The target was a NUDIX domain-containing protein from Hyphomicrobiales.

Target sequence: MSEGMRETPVRKPRPEIRFRRKVVIYATWHEKLLIFTEPDFPEVGVQVPGGTVEDGEELEAAARRELLEETGLAPPGAFEPLGEMTYVFQSETFERGAVRFQHHRTFFHVALDDVAAENWAWTEQTPDGGGPPIRMAFSFVPLLPPPVLFGRLDALLPELLVRLDLEVPGR

Starting minibinder sequence: MKTIRFTPAGYSPSEIEITLPDEKPSAVADRTVIDPDGEEKTLRVHLRFIPGARRPSQVQIEEL

Structure prediction before any mutation:
């Protein structure tokens, strides 16, 4: 006897996907990675600079702009593309409701030469997603072992290690 | 303790529950769900709270 009539739930449709182009910056100094945390939200964990590419903006220009806006750094060196990945997530706020995002991320590497401080505080006054200013705590951490980052921001750290000729754990 | 209940669009079960201490400004939790195609997925849920709030200011959900 085949399965009898049973209501197969029609799941609520997934929210419409909104696409964003993003840059992610791996800034390095002495084989260390520039990272930040948000002291107001410790469970978010460790992040790296990045943000939304504006309409008509070149990707490298977006990476330079986001690094400056979020960290205060304006290194003169080249921003080298490392690769791309797509990050899909749903986000819901009280005012907006649920939205499904597809972030097309382009990862860049830049080497820092003249770092004045090994840690500092910064406040992003106009965060990309809107909302109140974001307090950030910047520091440098070793690339080996590669840090675990929020929201799969660590996705291209293995590629960075190869490009820098550093040993990847388990290889 | 505060309890957050929400319904991720397109998944079953239709309601997910997360409990955490009242004072925590953020939380992360993993939950097993069924997607619209009937496949089992693990969702990673991130919660952020405005100080003193009992409901999250943001819920972010990632399929693992």
């Amino acid at each position: 006897m085949s399965e009898g009539m049973r209501e197969t739930p029609v799941r609520k449709p997934r929210p419409e996907i909104r696409f964003r182009r993003k840059v992610v910056i791996y800034a390095t100094w002495h084989e260390k990675l520039l990272i930040f945390t948000e002291p107001d939200f410790p469970e978010v964990g460790v992040q790296v600079p990045g943000g939304t590419v504006e309409d008509g903006e070149e990707l490298e220009a977006a990476a330079r702009r986001e690094l400056l806006e979020e960290t205060g750094l304006a290194p003169p060196g080249a921003f080298e593309p490392l690769g791309e990945m797509t990050y899909v997530f749903q986000s819901e706020t009280f005012e907006r409701g649920a939205v499904r995002f597809q972030h097309h991320r382009t990862f860049f590497h830049v080497a820092l030469d003249d770092v004045a401080a090994e840690n500092w505080a910064w406040t992003e006054q106009t965060p990309d997603g809107g909302g109140p200013p974001i307090r950030m705590a910047f520091s440098f951490v070793p690339l080996l072992p590669p840090p675990v980052l929020f929201g799969r921001l660590d996705a291209l750290l293995p590629e960075l290690l190869v490009r820098l000729d550093l040993e990847v754990p388990g290889r | 303790m505060k309890t957050i209940r929400f319904t991720p669009a397109g998944y079953s079960p239709s309601e997910i529950e997360i409990t955490l201490p009242d004072e925590k400004p953020s939380a992360v939790a993993d939950r097993t769900v069924i997607d619209p195609d009937g496949e089992e997925k693990t969702l990673r849920v991130h919660l952020r709270f405005i100080p003193g709030a009992r409901r999250p200011s943001q819920v972010q959900i990632e399929e693992l």

All structures and outcomes described here were computed, and none was verified by measurement.

The first mutant carried R to K at binder position 55, a loop site where arginine rested against the target's F94. With this mutation introduced, binding was predicted to stay about the same. Lysine found no steady partner, which suggested that the arginine's contact contributed little. The starting design was retained.

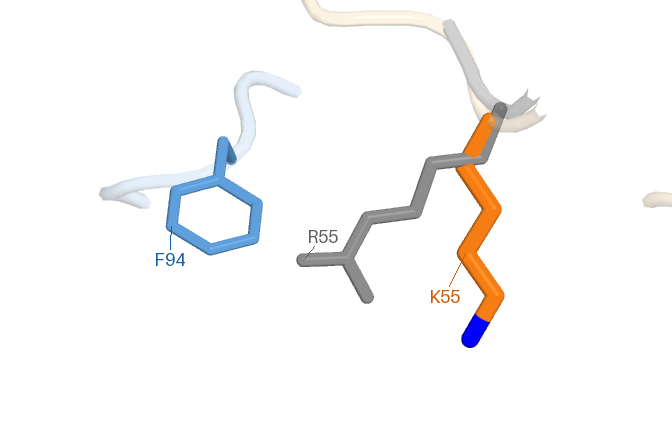
R to K at position 55 beside target F94, with the old side chain gray, the new one orange and the target residue blue. Dashes in these pictures mark polar contacts in a single prediction; the discussion ignores those that don't recur across predictions.

V to I at position 59 altered the binder's fifth strand, where valine shared a backbone hydrogen bond with target E92. As a result, a great deal of predicted affinity was gained. Isoleucine kept the bond and also packed against E92, so its extra carbon probably filled space beside the paired strands. This mutant became the best design so far.

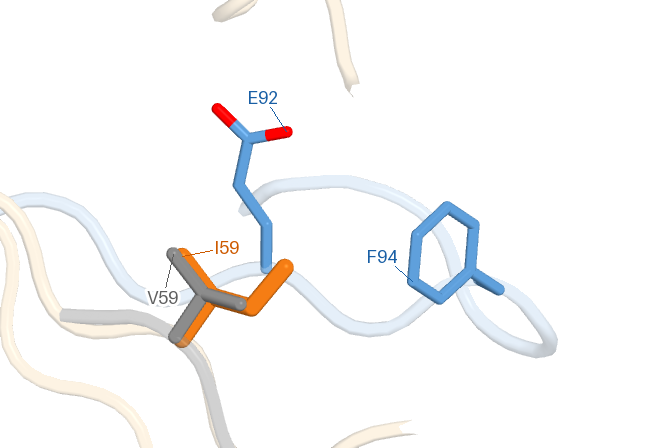
V to I at position 59, with target E92 and F94.

A to R at position 27, in the third strand, replaced an alanine that only grazed target E43. The mutation was a loss for predicted binding and was dropped. Despite its complementary charge, arginine engaged E43 no more closely. Binder S26 lost its hydrogen bond to that glutamate while the backbone of binder V28 gained one, possibly an unfavorable exchange.

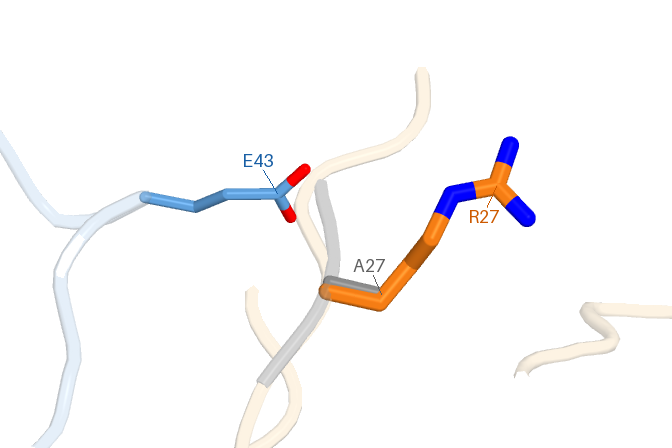
A to R at position 27, with target E43.

P to L at position 25 changed a loop residue lying against target F41. Judged against the best design so far, the mutant's modelled hold was firmer. Leucine touched the same ring, so the contacts alone did not explain the gain; a better nonpolar fit or a less constrained backbone may have contributed. L25 was carried forward with I59.

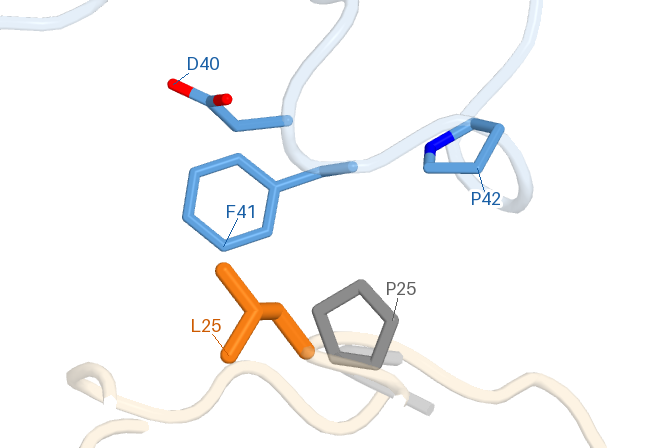
P to L at position 25, with target D40, F41 and P42.

R to D at position 48, in the fourth strand, replaced an arginine that formed a salt bridge with target E38 and leaned on target F41. The upshot was far worse predicted binding, and arginine stayed. Aspartate still met F41, but the salt bridge vanished, as did binder L25's contact with the ring. New hydrogen bonds from binder Y11 and Q58 to target R100 and S91, respectively, apparently could not offset placing one negative charge near another.

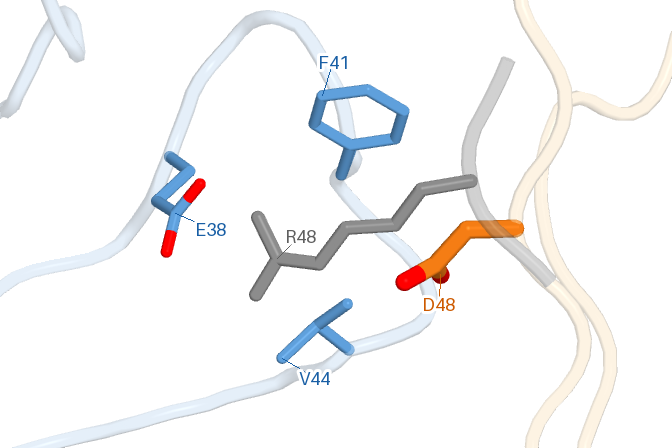
R to D at position 48, with target E38, F41 and V44.

R to V at position 5 affected a first-strand residue in only marginal contact with target F94. When it was introduced, binding was predicted to weaken, so it was set aside. Valine brushed target M5, R6, E7 and F94. Elsewhere, binder S12 gained contacts with target R11 and K12, while binder P36 parted from target R14. These scattered shifts offered no clear cause.

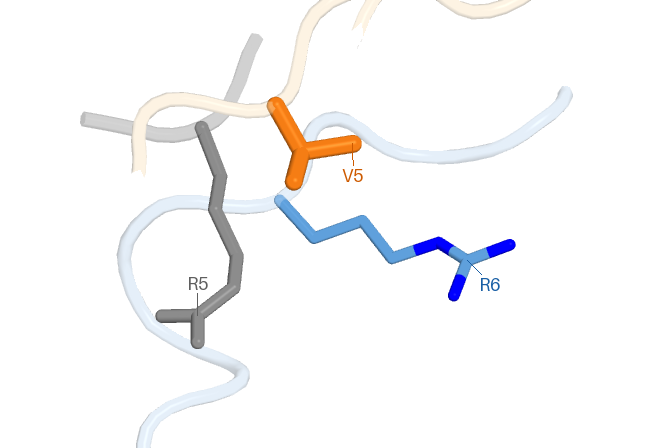
R to V at position 5, with target R6.

H to N at position 46, in the fourth strand, removed a histidine that sat against target F150. Predicted affinity was essentially neither gained nor lost, and the mutation was not kept. Asparagine merely skimmed target E43, V44 and F150, implying that histidine's packing had been worth little.

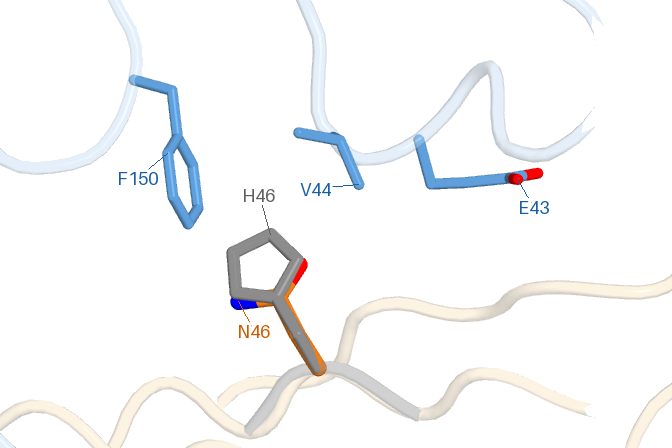
H to N at position 46, with target E43, V44 and F150.

Q to E at position 58 put a charge on a fifth-strand residue that lightly touched target S91, E92 and T93. The mutation was binding-neutral in the model and was not adopted. Glutamate hydrogen-bonded to S91 and packed against T93, but binder I4 and F6 left target F94, and binder A9 lost its backbone hydrogen bond to E92. The gains and losses may have cancelled.

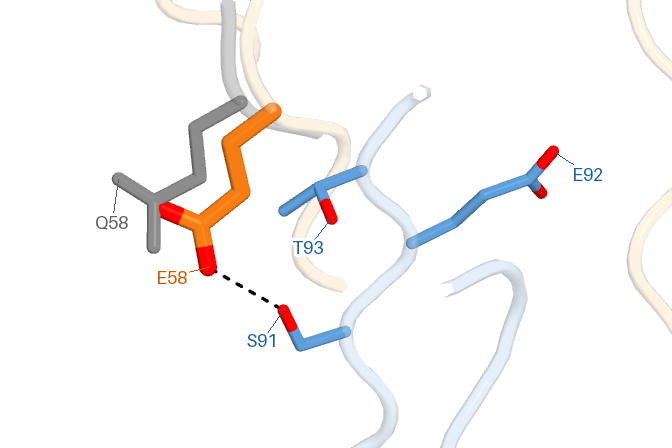
Q to E at position 58, with target S91, E92 and T93.

A to K at position 9 replaced a loop alanine that nestled against target P15 and made backbone hydrogen bonds to target Q90 and E92. Relative to the best design so far, the predicted hold was far looser, and alanine remained. Lysine preserved those contacts and reached target A98, while binder F6 lost target F94. A long, charged side chain was probably hard to accommodate here.

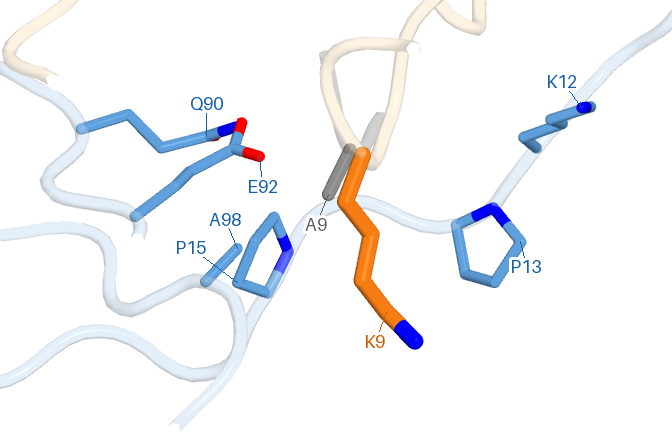
A to K at position 9, with target P15, Q90, E92 and A98.

V to D at position 28 changed a third-strand valine that packed against target E43. This mutant was computed to bind far worse and was discarded. Aspartate made no lasting target contact, although binder S26 gained a hydrogen bond to the E43 backbone. Lost packing and repulsion between the carboxylates were the likely causes.

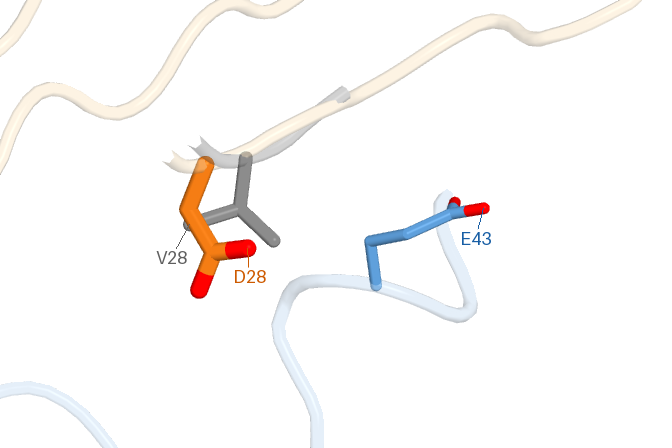
V to D at position 28, with target E43.

I to S at position 59 replaced the isoleucine that both packed against target E92 and paired with its backbone. With serine introduced, binding was expected to weaken sharply, so isoleucine stayed. Serine kept the pairing and added a hydrogen bond to the E92 backbone, and binder Q60 gained one to target Y87, but the packing on E92 disappeared. Binder I4 and F6 also lost target F94, and binder A9 its bond to E92. Since those secondary losses had been tolerated in the position 58 mutant, the missing nonpolar bulk seemed the better explanation.

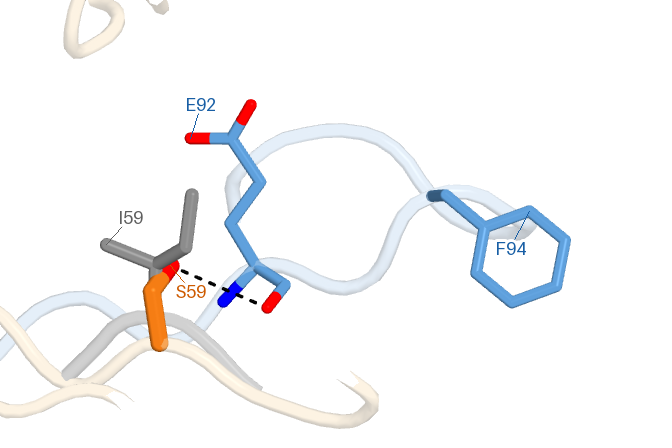
I to S at position 59, with target E92 and F94.

R to K at position 48 exchanged the arginine that paired with target E38 and touched target F41. As a result, modelled affinity hardly moved, and arginine was retained. Lysine reproduced both the salt bridge and the packing. Taken with the aspartate mutant, this suggested that positive charge on a long side chain mattered more than the particular group carrying it.

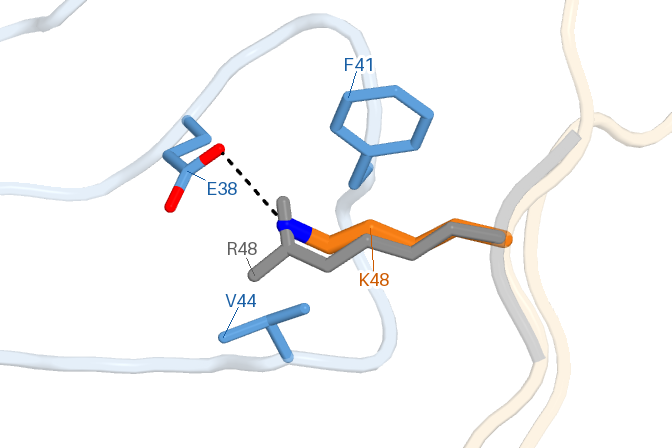
R to K at position 48, with target E38, F41 and V44.

A to N at position 9 again replaced the alanine lying on target P15 and bonded through its backbone to target Q90 and E92. The mutation was a loss for predicted binding and was left behind. Asparagine packed against target K12 and P15 and hydrogen-bonded to the backbone of target P13. However, the original backbone bonds disappeared, and binder I4, F6 and P56 lost target F94, as though the loop had shifted to make room.

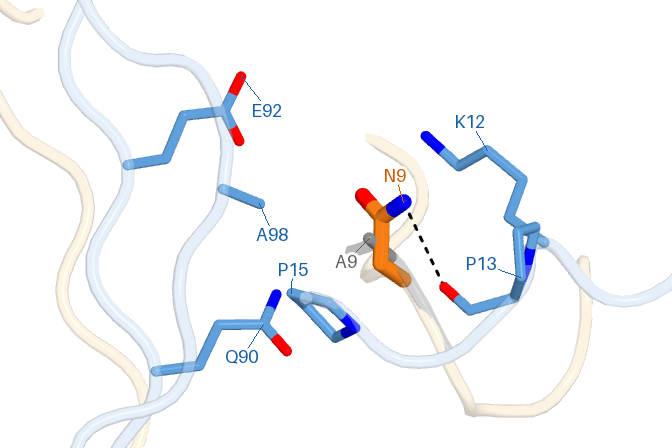
A to N at position 9, with target K12, P13, P15, Q90 and E92.

H to L at position 46 substituted an aliphatic side chain for the histidine resting on target F150. Compared with the best design so far, the mutant's computed grip was firmer. Leucine contacted both V44 and F150 of the target, and this hydrophobic patch probably suited it better than the more polar histidine or asparagine. L46 joined L25 and I59 in the best design so far.

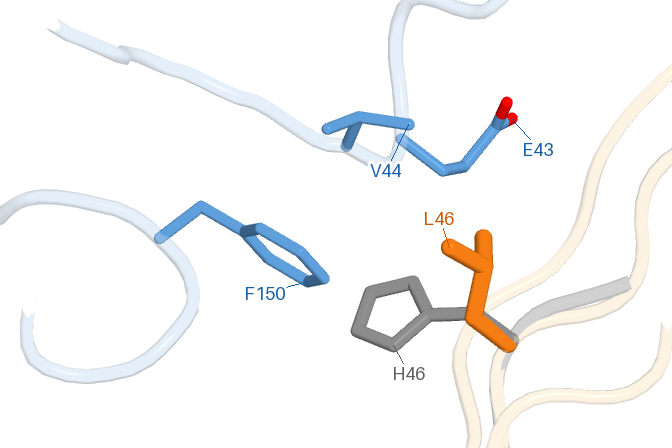
H to L at position 46, with target E43, V44 and F150.

A to L at position 9 exchanged the alanine that touched target P15 and formed backbone bonds with target Q90 and E92. In short, the mutant was predicted to bind worse, and it was not kept. Leucine retained the bond to Q90 and packed against target Q90 and A98, but gave up P15 and E92. Binder Q58 and I61 gained contacts with target S91 and Q90, respectively, while binder I4, F6 and P56 lost target F94. Charged, polar and nonpolar replacements had all fared worse than alanine, pointing to size as the likely constraint.

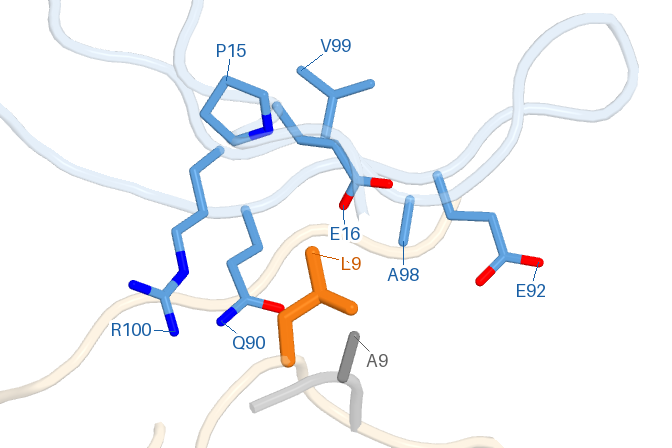
A to L at position 9, with target P15, Q90, E92 and A98.

Q to F at position 60 changed a fifth-strand glutamine lying against target F89. With phenylalanine in place, binding was predicted to remain about the same, and glutamine was kept. The ring met target Y87, F89 and F150, and binder L46 gained contact with target E43. The contacts did not reveal why this broader packing brought no benefit.

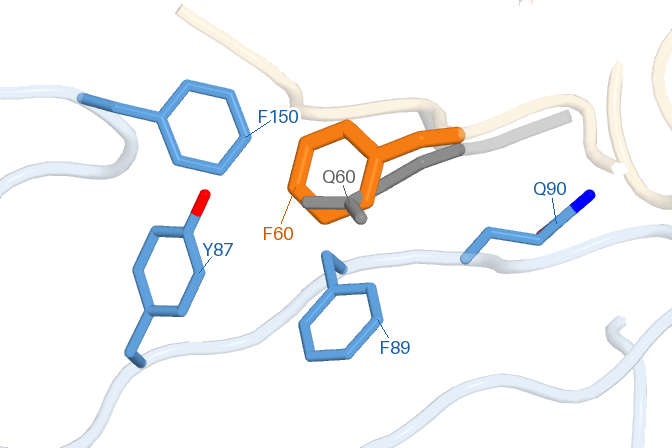
Q to F at position 60, with target Y87, F89 and F150.

S to T at position 26 added a methyl group to a third-strand serine that touched target F41 and hydrogen-bonded to target E43. As a result, much predicted affinity was lost, and serine stayed. Threonine kept those contacts, packed against E43 and bonded to its backbone, yet binder I4, F6 and P56 all came away from target F94. The branched side chain may have shifted the binder's seating at the expense of the wider interface.

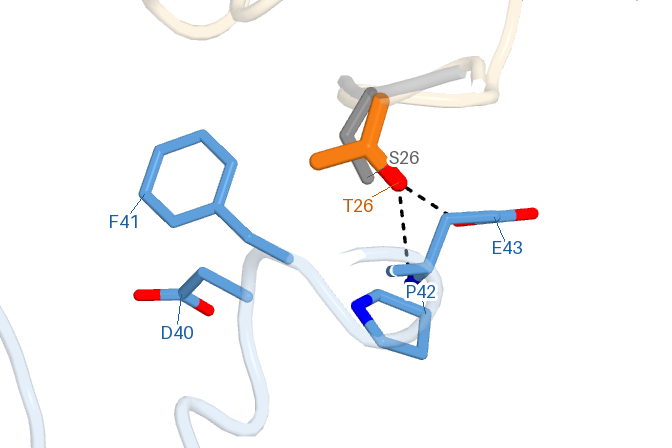
S to T at position 26, with target F41, P42 and E43.

The best design overall combined P to L at position 25, H to L at position 46 and V to I at position 59. It was predicted to bind far better than the starting design, and its interface was modelled with confidence.

Final sequence: MKTIRFTPAGYSPSEIEITLPDEKLSAVADRTVIDPDGEEKTLRVLLRFIPGARRPSQIQIEEL

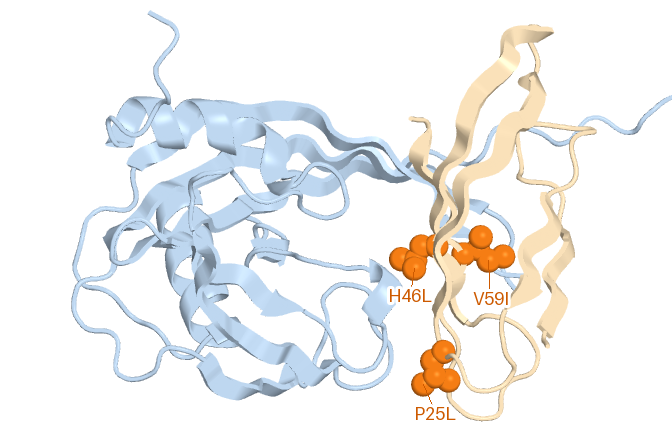
The whole final complex, with the target pale blue, the binder pale orange and the side chains that differ from the start as orange spheres.

The predictions favored a binder whose fifth strand paired with the target backbone, I59 with target E92 and I61 with target Q90, supported by aliphatic packing. Isoleucine at position 59 gave the largest predicted gain, with further gains from leucine at 25 against target F41 and leucine at 46 against target V44 and F150. Around the target's acidic residues, the model preferred arginine or lysine at binder position 48 opposite E38, and serine at 26 and valine at 28 beside E43. At position 9 it preferred the small alanine, which lay against target P15 while its backbone bonded to the target strand.

The predictions disfavored aspartate at binder position 28 or 48, serine at 59, threonine at 26, larger residues at 9, arginine at 27 and valine at 5, while positions 55, 58 and 60 tolerated the replacements tried. Added contacts alone were a poor guide: the favored side chains suited their local surface without costing contacts elsewhere.